The target is metal-sulfur cluster assembly factor.

Target sequence: MTPLHEEVLQQLTTVIDPELGIDIVNLGLIYGIGVEDSNGHVDIVMTLTVPGCPMHDTIKMDVERAVTSVPWVSDVNVKVTFEPPWSPERMSEEAHRQLGR

Starting antibody Fv, numbered sequentially along each chain: VH: QVQLVQSGAEVKKPGSSVKVSCKASGGTLNNYIVSWVRQAPGQGLEWMGGILPIFDITNYAQKFQGRVTITADESTSTAYMELSSLRSEDTAVYYCARYGGESDDDDDDYVSGLEIWGQGTTVTVSS VL: QSALTQPASVSASPGQSITISCTGTSSNIGRYNSVSWYQQHPGKAPKLLIFDVKRRPSGVSHRFSGSKSGNTASLTISGLQAEDEADYYCSSEKSWRSLVFGTGTKVTVL

Predicted complex (target, then binder):
Amino acid sequence: MTPLHEEVLQQLTTVIDPELGIDIVNLGLIYGIGVEDSNGHVDIVMTLTVPGCPMHDTIKMDVERAVTSVPWVSDVNVKVTFEPPWSPERMSEEAHRQLGR
Amino acid sequence: QVQLVQSGAEVKKPGSSVKVSCKASGGTLNNYIVSWVRQAPGQGLEWMGGILPIFDITNYAQKFQGRVTITADESTSTAYMELSSLRSEDTAVYYCARYGGESDDDDDDYVSGLEIWGQGTTVTVSS
Amino acid sequence: QSALTQPASVSASPGQSITISCTGTSSNIGRYNSVSWYQQHPGKAPKLLIFDVKRRPSGVSHRFSGSKSGNTASLTISGLQAEDEADYYCSSEKSWRSLVFGTGTKVTVL
């Protein structure tokens, strides 16, 4: 919607799932991006491919770092949810090709 | 509620192989990490390896690389661990375990530890 | 890689508190919060008590708490009860591909 929203989304493509080698946007892990332009607050709602993934803290920290690297972002809140659960249908065509699925 | 039921105890000769099964009932293994952990008599827990079936990804502890093969069959919700070239020190209880899922009682939607364990399979290697 | 170091045994009287240490390195416990604790009674499979350093799965008593400082994680059992007599194992992982267990601690309730 806004330039800040687009820049946040672009930075999220730099966050790589370490198990799959695919960025979290192409894996379909981002459920929502909320941007408050007036104060630079960003809310991220995301999931993981595996419920109970032990990498969840590392991935959350990578998301936080990527989003806060965007100029004009003052802070970020990242919520991980499994409602709805992730499924392979959420992956982009590119991610399907890379994983052979 | 998901349960992991393992195959029965086995007695094997040195140099042979063993294949232990781990069947999920009340759920699936396909999108969950399944780990194999063994425990020799009077000893601690030792991670052997694991599988993430949905992406066909396996990983093995260095100690077992070359002797262990971990597989899964989605149609039967069953994981398998095969250990070859058995030695007496491979005598142990072998466990399968799955990482947890959503919890009804917490503000967290997941459990990121090995929450669900099979009952264990005793493998005895003797001549 | 290397097993995480735990004391071999710890004992205390009912109602007391004990703390079990789990020492790793700056490349595992010092770096990642994927630290879990497992309780194991004789002849039984392990039971998850703590994950992510300090979180409890549903149904685990609040008497169990976890913490981490530097390269050492700790499990505290408060209000020790007879049923707490068991073996306790910590674990650490960067990812599920690198899971390492601690050496184990036998807890005895006097």

All structures are models, and the effects on binding are computed estimates, untested by experiment.

Mutant 1 changes heavy-chain leucine 52 to isoleucine and aspartate 109 to asparagine. Leu52 rests against target Val50, and Asp109 hydrogen-bonds to target Thr81. Predicted affinity rises, making this the running best. Ile52 keeps its neighbor, while Asn109 has no stable partner. Heavy-chain Phe55 reaches target Thr49 and heavy-chain Glu74 forms a salt bridge with target Arg101, so the benefit may be indirect.

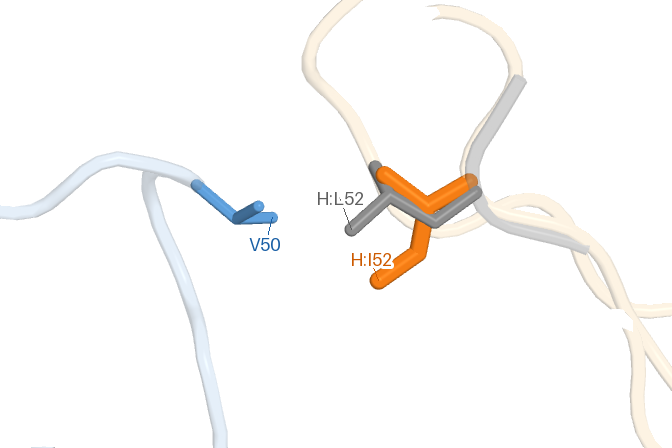
Heavy-chain leucine 52 to isoleucine beside target Val50, with the old side chain gray, the new one orange and the target blue. The close-ups each come from a single predicted structure, whose polar contacts are dashed; the text goes by what most predictions agree on, which may be fewer bonds.

Mutant 2 changes heavy-chain isoleucine 57 to lysine and tyrosine 110 to arginine, plus light-chain glutamate 93 to leucine. On the target, Ile57 grazes Glu19 and Leu20, Tyr110 contacts Leu48, His56 and Phe82, and Glu93 meets Pro54. The set is predicted to be deleterious. Lys57 packs more closely and Leu93 keeps its contact, but Arg110 only skims the surface, possibly leaving the aromatic packing unreplaced.

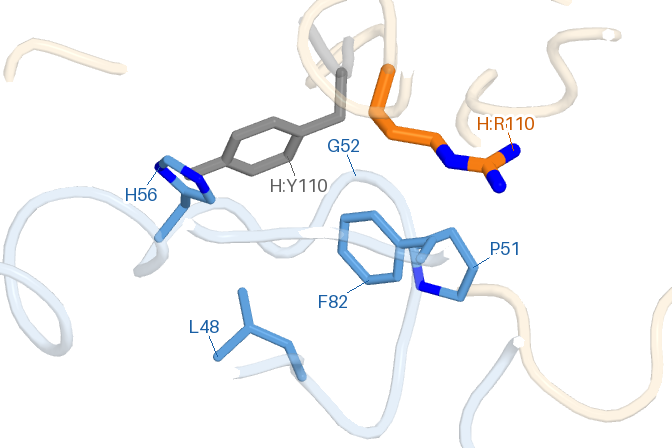
Heavy-chain tyrosine 110 to arginine, with target Leu48, His56 and Phe82.

Mutant 3, also built on mutant 1, changes heavy-chain tyrosine 110 to arginine and glutamate 115 to alanine, plus light-chain glutamate 93 to leucine. Unlike the other two, Glu115 has no lasting target contact. Predicted affinity rises, and all three edits join the running best. Arg110 now lies against target His56 and forms a salt bridge with target Asp57, while heavy-chain Asp106 engages target Thr81. Removing Glu115's charge, retaining Ile57, or both may permit this arrangement.

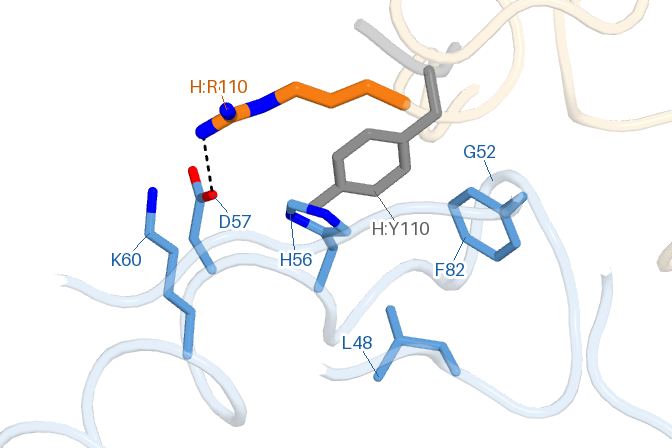
Heavy-chain tyrosine 110 to arginine, with target His56, Asp57 and Phe82.

Mutant 4 changes heavy-chain arginine 110 to phenylalanine, with light-chain serine 34 to leucine and arginine 97 to methionine. Arg110 pairs with target Asp57, while Ser34 and Arg97 brush target Pro54 and Glu19, respectively. Predicted affinity falls sharply. The complex cannot be modeled reliably, so contacts offer no explanation.

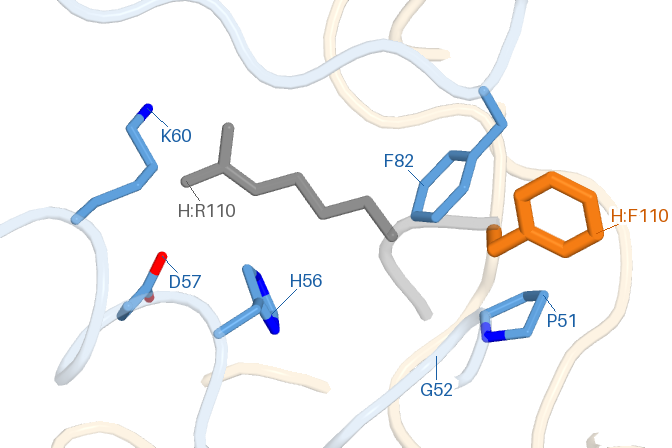
Heavy-chain arginine 110 to phenylalanine, with target His56 and Asp57.

Mutant 5 changes heavy-chain glycine 100 to asparagine and arginine 110 to threonine. Gly100 grazes target Gly52, and Arg110 engages target His56 and Asp57. The pair is predicted to be strongly deleterious. Asn100 meets target Pro51 and Thr110 meets target Phe82, which probably cannot offset losing the salt bridge and heavy-chain Asp106's bond to target Thr81.

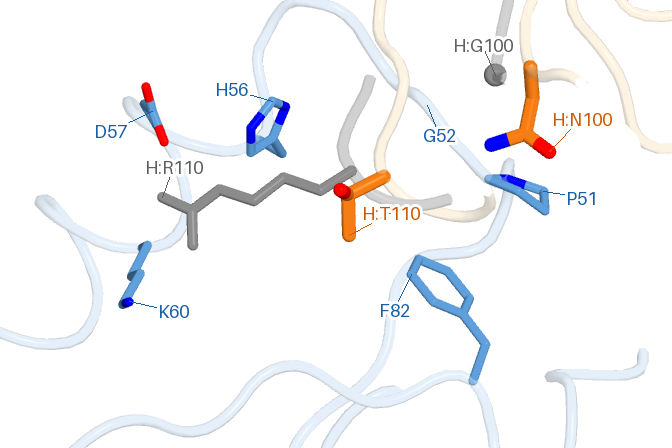
Heavy-chain glycine 100 to asparagine and arginine 110 to threonine, with target Pro51, Asp57 and Phe82.

Mutant 6 changes heavy-chain aspartate 106 to tyrosine and light-chain arginine 97 to lysine. Asp106 hydrogen-bonds to the target's Thr81 and Phe82 backbone, and Arg97 brushes target Glu19. Predicted affinity falls steeply. Lys97 behaves much like arginine, but Tyr106 makes only glancing contact, pointing to the lost hydrogen bonds as the likely cost.

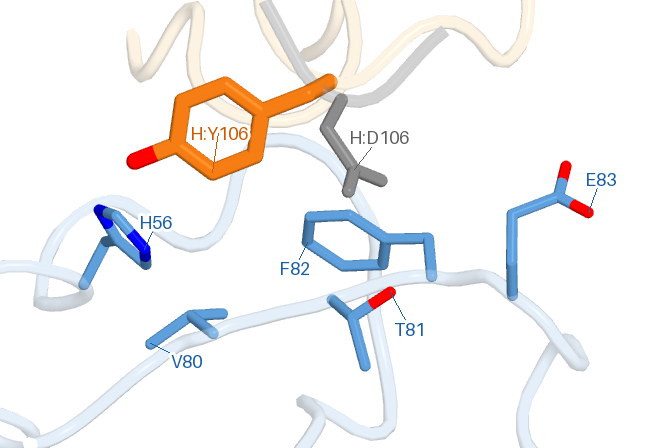
Heavy-chain aspartate 106 to tyrosine, with target Thr81 and Phe82.

Mutant 7 changes heavy-chain isoleucine 54 to proline and serine 112 to asparagine. Ile54 touches target Pro88 and bonds through its backbone to target Arg101; Ser112 bonds to the target's Cys53 backbone. A large fall in affinity is predicted. Both hydrogen bonds vanish, although Asn112 contacts target Gly52 and Pro54. Proline may constrain its loop, and asparagine may fit serine's space poorly.

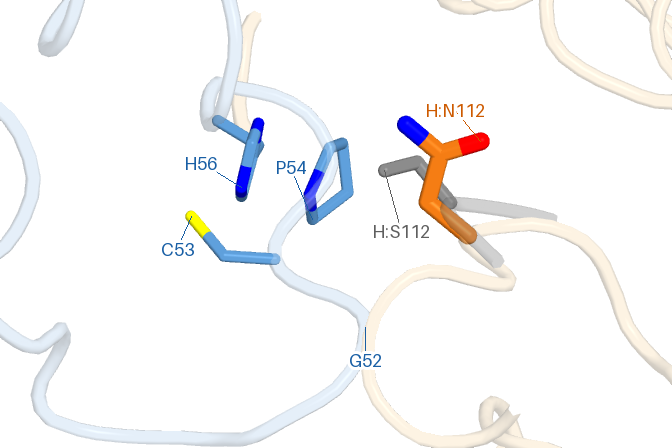
Heavy-chain serine 112 to asparagine, with target Gly52, Cys53 and Pro54.

Mutant 8 changes heavy-chain isoleucine 33 to valine and glycine 100 to tyrosine. Ile33 spans target Val50 and Pro54, and Gly100 grazes target Gly52. The edits are predicted to be highly deleterious. The shorter Val33 loses its packing. Tyr100 reaches target Pro51 and Phe82, but its bulk may disturb the loop, since heavy-chain Asp106 leaves target Thr81.

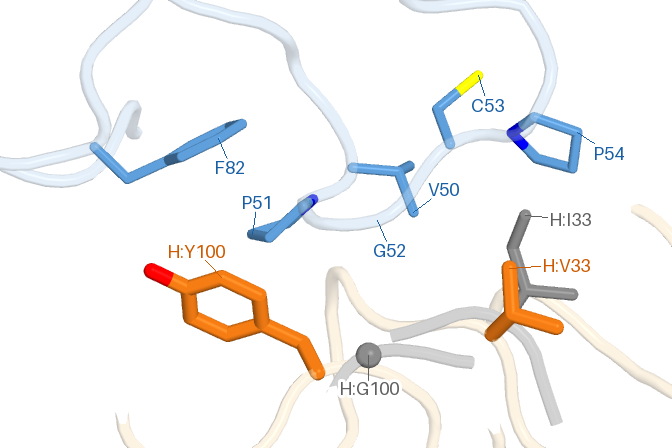
Heavy-chain isoleucine 33 to valine and glycine 100 to tyrosine, with target Val50, Pro51 and Phe82.

Mutant 9 changes heavy-chain phenylalanine 55 to asparagine and asparagine 109 to alanine, plus light-chain tyrosine 32 to serine. On the target, Phe55 contacts Leu20, Thr49 and Trp86, Asn109 now contacts Pro51 and Phe82, and Tyr32 covers Met55. Predicted affinity falls. Asn55 and Ala109 retain their backbone hydrogen bonds, but the packing of both aromatic rings disappears, a plausible cause.

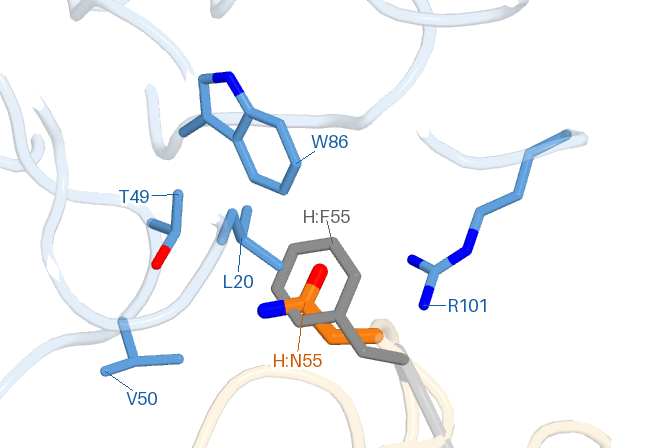
Heavy-chain phenylalanine 55 to asparagine, with target Leu20, Thr49 and Trp86.

Mutant 10 changes heavy-chain tyrosine 99 to aspartate and asparagine 109 to aspartate, plus light-chain tryptophan 96 to valine. Tyr99 covers target Gly52 and Pro54, Asn109 shares a backbone hydrogen bond with that glycine, and Trp96 touches target Pro18. This is predicted to be deleterious. Val96 adds target Met55, but Asp99 loses the proline contact, and heavy-chain Asp109 and Asp106 lose hydrogen bonds. Extra negative charge may unsettle this already acidic loop.

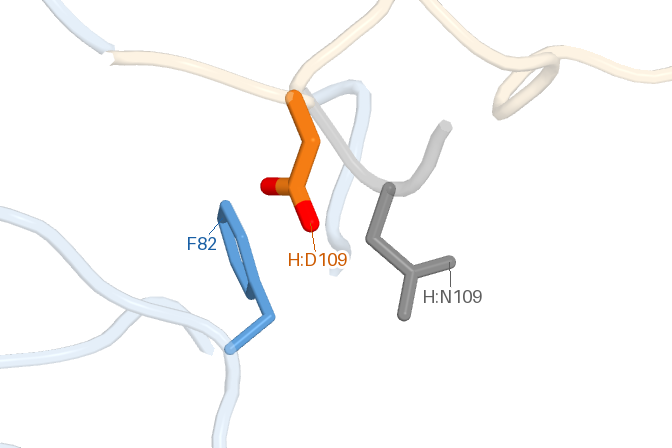
Heavy-chain asparagine 109 to aspartate near target Phe82, with the old binder overlaid on the new pose.

Mutant 11 changes heavy-chain phenylalanine 55 to aspartate and aspartate 106 to threonine. Phe55 sits among target Leu20, Thr49 and Trp86, and Asp106 bonds to target Thr81 and Phe82. Affinity is predicted to fall. Asp55 makes only faint contact and Thr106 holds nothing steadily. A carboxylate probably suits the phenylalanine's nonpolar patch poorly.

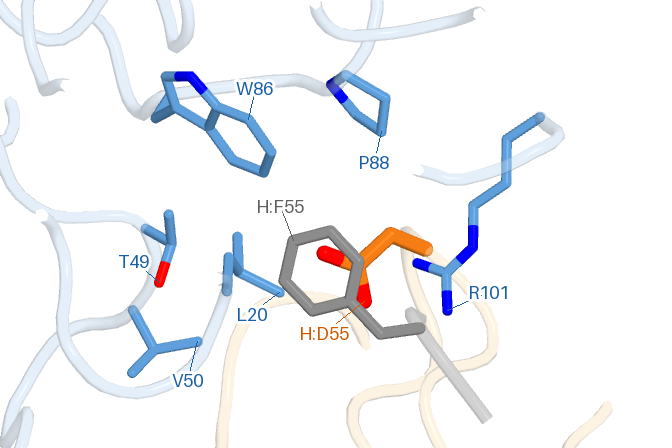
Heavy-chain phenylalanine 55 to aspartate, with target Leu20, Trp86 and Arg101.

Mutant 12 changes heavy-chain isoleucine 52 to threonine and serine 112 to glycine. Ile52 rests on target Val50, and Ser112 bonds to the target's Cys53 backbone. Predicted affinity falls markedly. Both replacements scarcely reach the target, and the antibody shifts. A new salt bridge from heavy-chain Asp107 to target Lys60 apparently cannot replace the lost anchors.

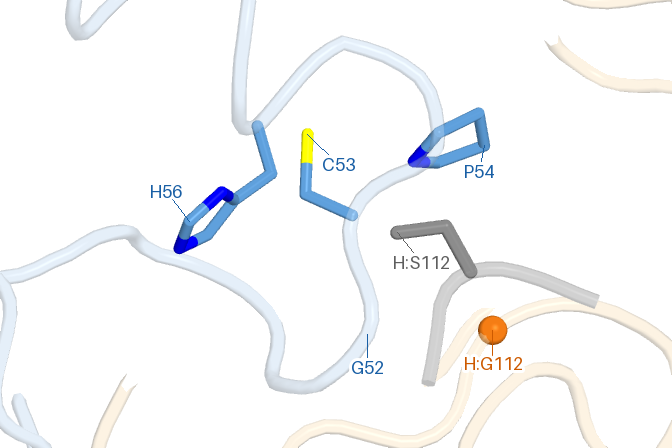
Heavy-chain serine 112 to glycine, with target Gly52 and Cys53.

Mutant 13 changes heavy-chain isoleucine 54 to leucine and isoleucine 57 to lysine, plus light-chain tryptophan 96 to serine. The old residues touch target Pro88, Leu20 (faintly) and Pro18, respectively. The combination is predicted to be beneficial and replaces mutant 3 as the running best. Leu54 keeps the backbone bond to target Arg101, Lys57 settles against target Leu20, and Ser96 adds target Met55. Heavy-chain Phe55 and Glu74 regain target Leu99 and Arg101. These gains may outweigh losses at target Thr81 and Pro88, though no single edit can be credited.

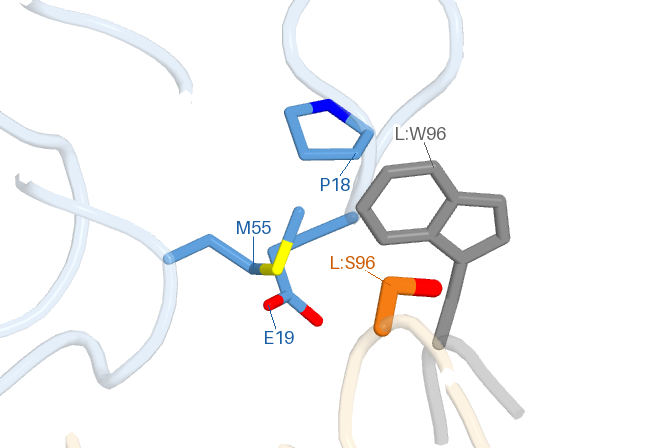
Light-chain tryptophan 96 to serine, with target Pro18, Glu19 and Met55.

Mutant 14 changes heavy-chain asparagine 31 to isoleucine and tyrosine 99 to valine, plus light-chain serine 34 to threonine. On the target, Asn31 skims Thr49 through Pro51, Tyr99 covers Gly52 and Pro54, and Ser34 bonds to Pro54's backbone. Predicted affinity falls sharply. Ile31 lies against target Pro51 and Thr34 preserves serine's contacts, so Val99's failure to reach target Pro54 seems the likeliest cause.

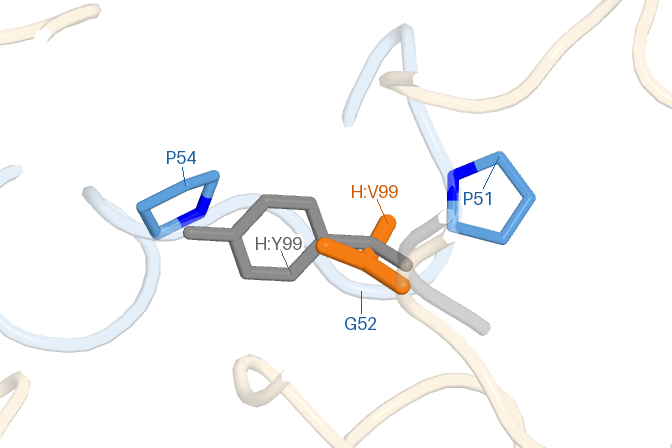
Heavy-chain tyrosine 99 to valine, with target Gly52 and Pro54.

Mutant 15 changes heavy-chain aspartate 106 to histidine, arginine 110 to threonine and serine 112 to valine. In the running best, these hydrogen-bond to the target's Phe82 backbone, Val80 backbone and His56, respectively. The trio is predicted to be strongly deleterious. His106 disengages, while Thr110 and Val112 offer only packing, which seems a poor substitute for those bonds.

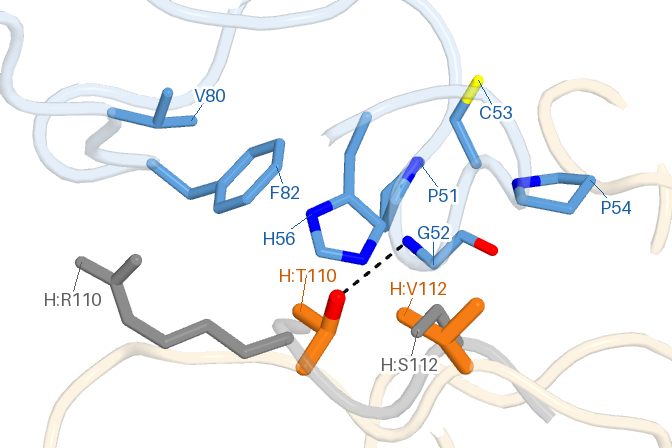
Heavy-chain arginine 110 to threonine and serine 112 to valine, with target His56, Val80 and Phe82.

Mutant 16 changes heavy-chain asparagine 31 to aspartate, tyrosine 99 to threonine and aspartate 106 to alanine. On the target, Asn31 brushes Pro51, Tyr99 covers Gly52 and Pro54, and Asp106 engages Phe82 and Glu83. Predicted affinity falls a long way. Thr99 bonds to the target's Pro51 backbone but loses Pro54, and Ala106 detaches. Heavy-chain Arg110 and Ser112 also lose hydrogen bonds, suggesting that the loop's contacts are interdependent.

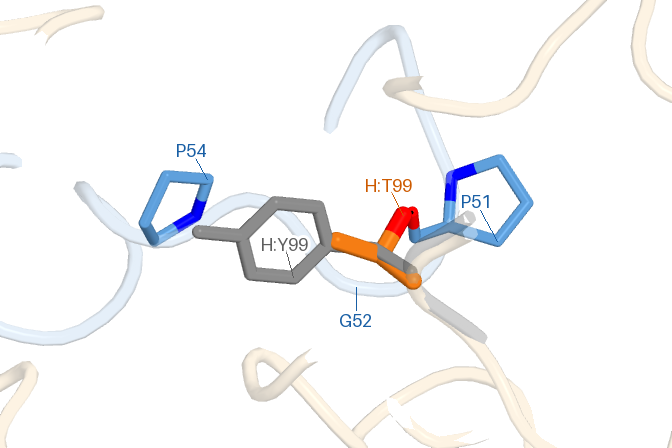
Heavy-chain tyrosine 99 to threonine, with target Pro51, Gly52 and Pro54.

Mutant 17 changes heavy-chain isoleucine 33 to leucine and light-chain tyrosine 32 to valine. Ile33 spans target Val50 and Pro54, and Tyr32 covers target Met55. The pair is predicted to be deleterious. Leu33 keeps only the proline contact and Val32 has no stable partner, so reduced nonpolar packing is the probable reason.

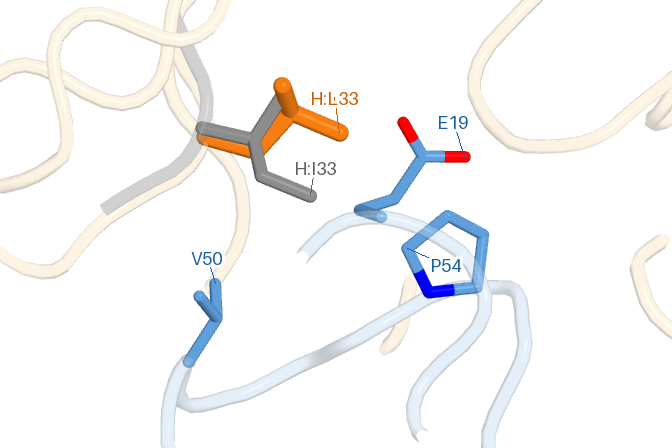
Heavy-chain isoleucine 33 to leucine, with target Val50 and Pro54.

The overall best is mutant 13, which also carries the edits of mutants 1 and 3. Its interface is modeled with confidence, and its predicted affinity is far above the starting design's.

Final sequence: VH: QVQLVQSGAEVKKPGSSVKVSCKASGGTLNNYIVSWVRQAPGQGLEWMGGIIPLFDKTNYAQKFQGRVTITADESTSTAYMELSSLRSEDTAVYYCARYGGESDDDDDNRVSGLAIWGQGTTVTVSS VL: QSALTQPASVSASPGQSITISCTGTSSNIGRYNSVSWYQQHPGKAPKLLIFDVKRRPSGVSHRFSGSKSGNTASLTISGLQAEDEADYYCSSLKSSRSLVFGTGTKVTVL

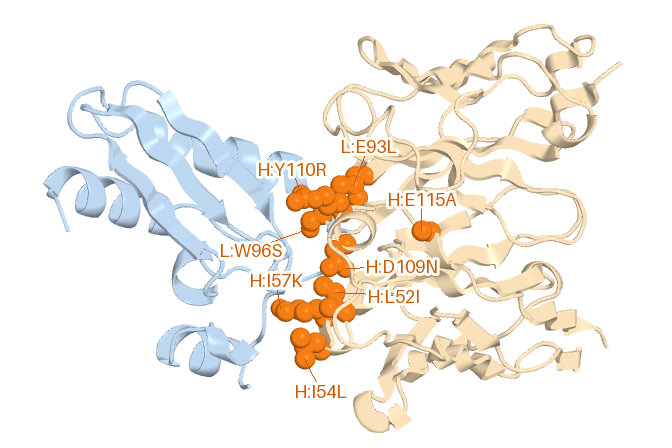
The final complex, with the target pale blue, the binder pale orange and side chains that differ from the start as orange spheres.

The predictions favor nonpolar cover over the target's Val50 to Met55 loop, supplied by heavy-chain Ile33, Ile52 and Tyr99 and light-chain Tyr32 and Leu93. They also favor an aromatic ring at heavy-chain 55, against target Leu20, Thr49, Trp86 and Leu99. Nearby, heavy-chain Lys57 and a small light-chain Ser96 are accommodated, and salt bridges join heavy-chain Glu74 to target Arg101 and light-chain Arg97 to target Glu19.

In the long heavy-chain CDR3 loop, the models prefer glycine at 100 and polar residues that hydrogen-bond largely to the target's backbone: aspartate at 106, neutral asparagine at 109, serine at 112 and, depending on the accompanying edits, arginine at 110.

Because the edits come in groups, each positional preference is an inference. Overall, the predictions argue against shrinking the aromatics at heavy-chain 55 and 99 or light-chain 32, adding bulk at heavy-chain 100, making the CDR3 loop more acidic, or trading its hydrogen bonds for packing alone.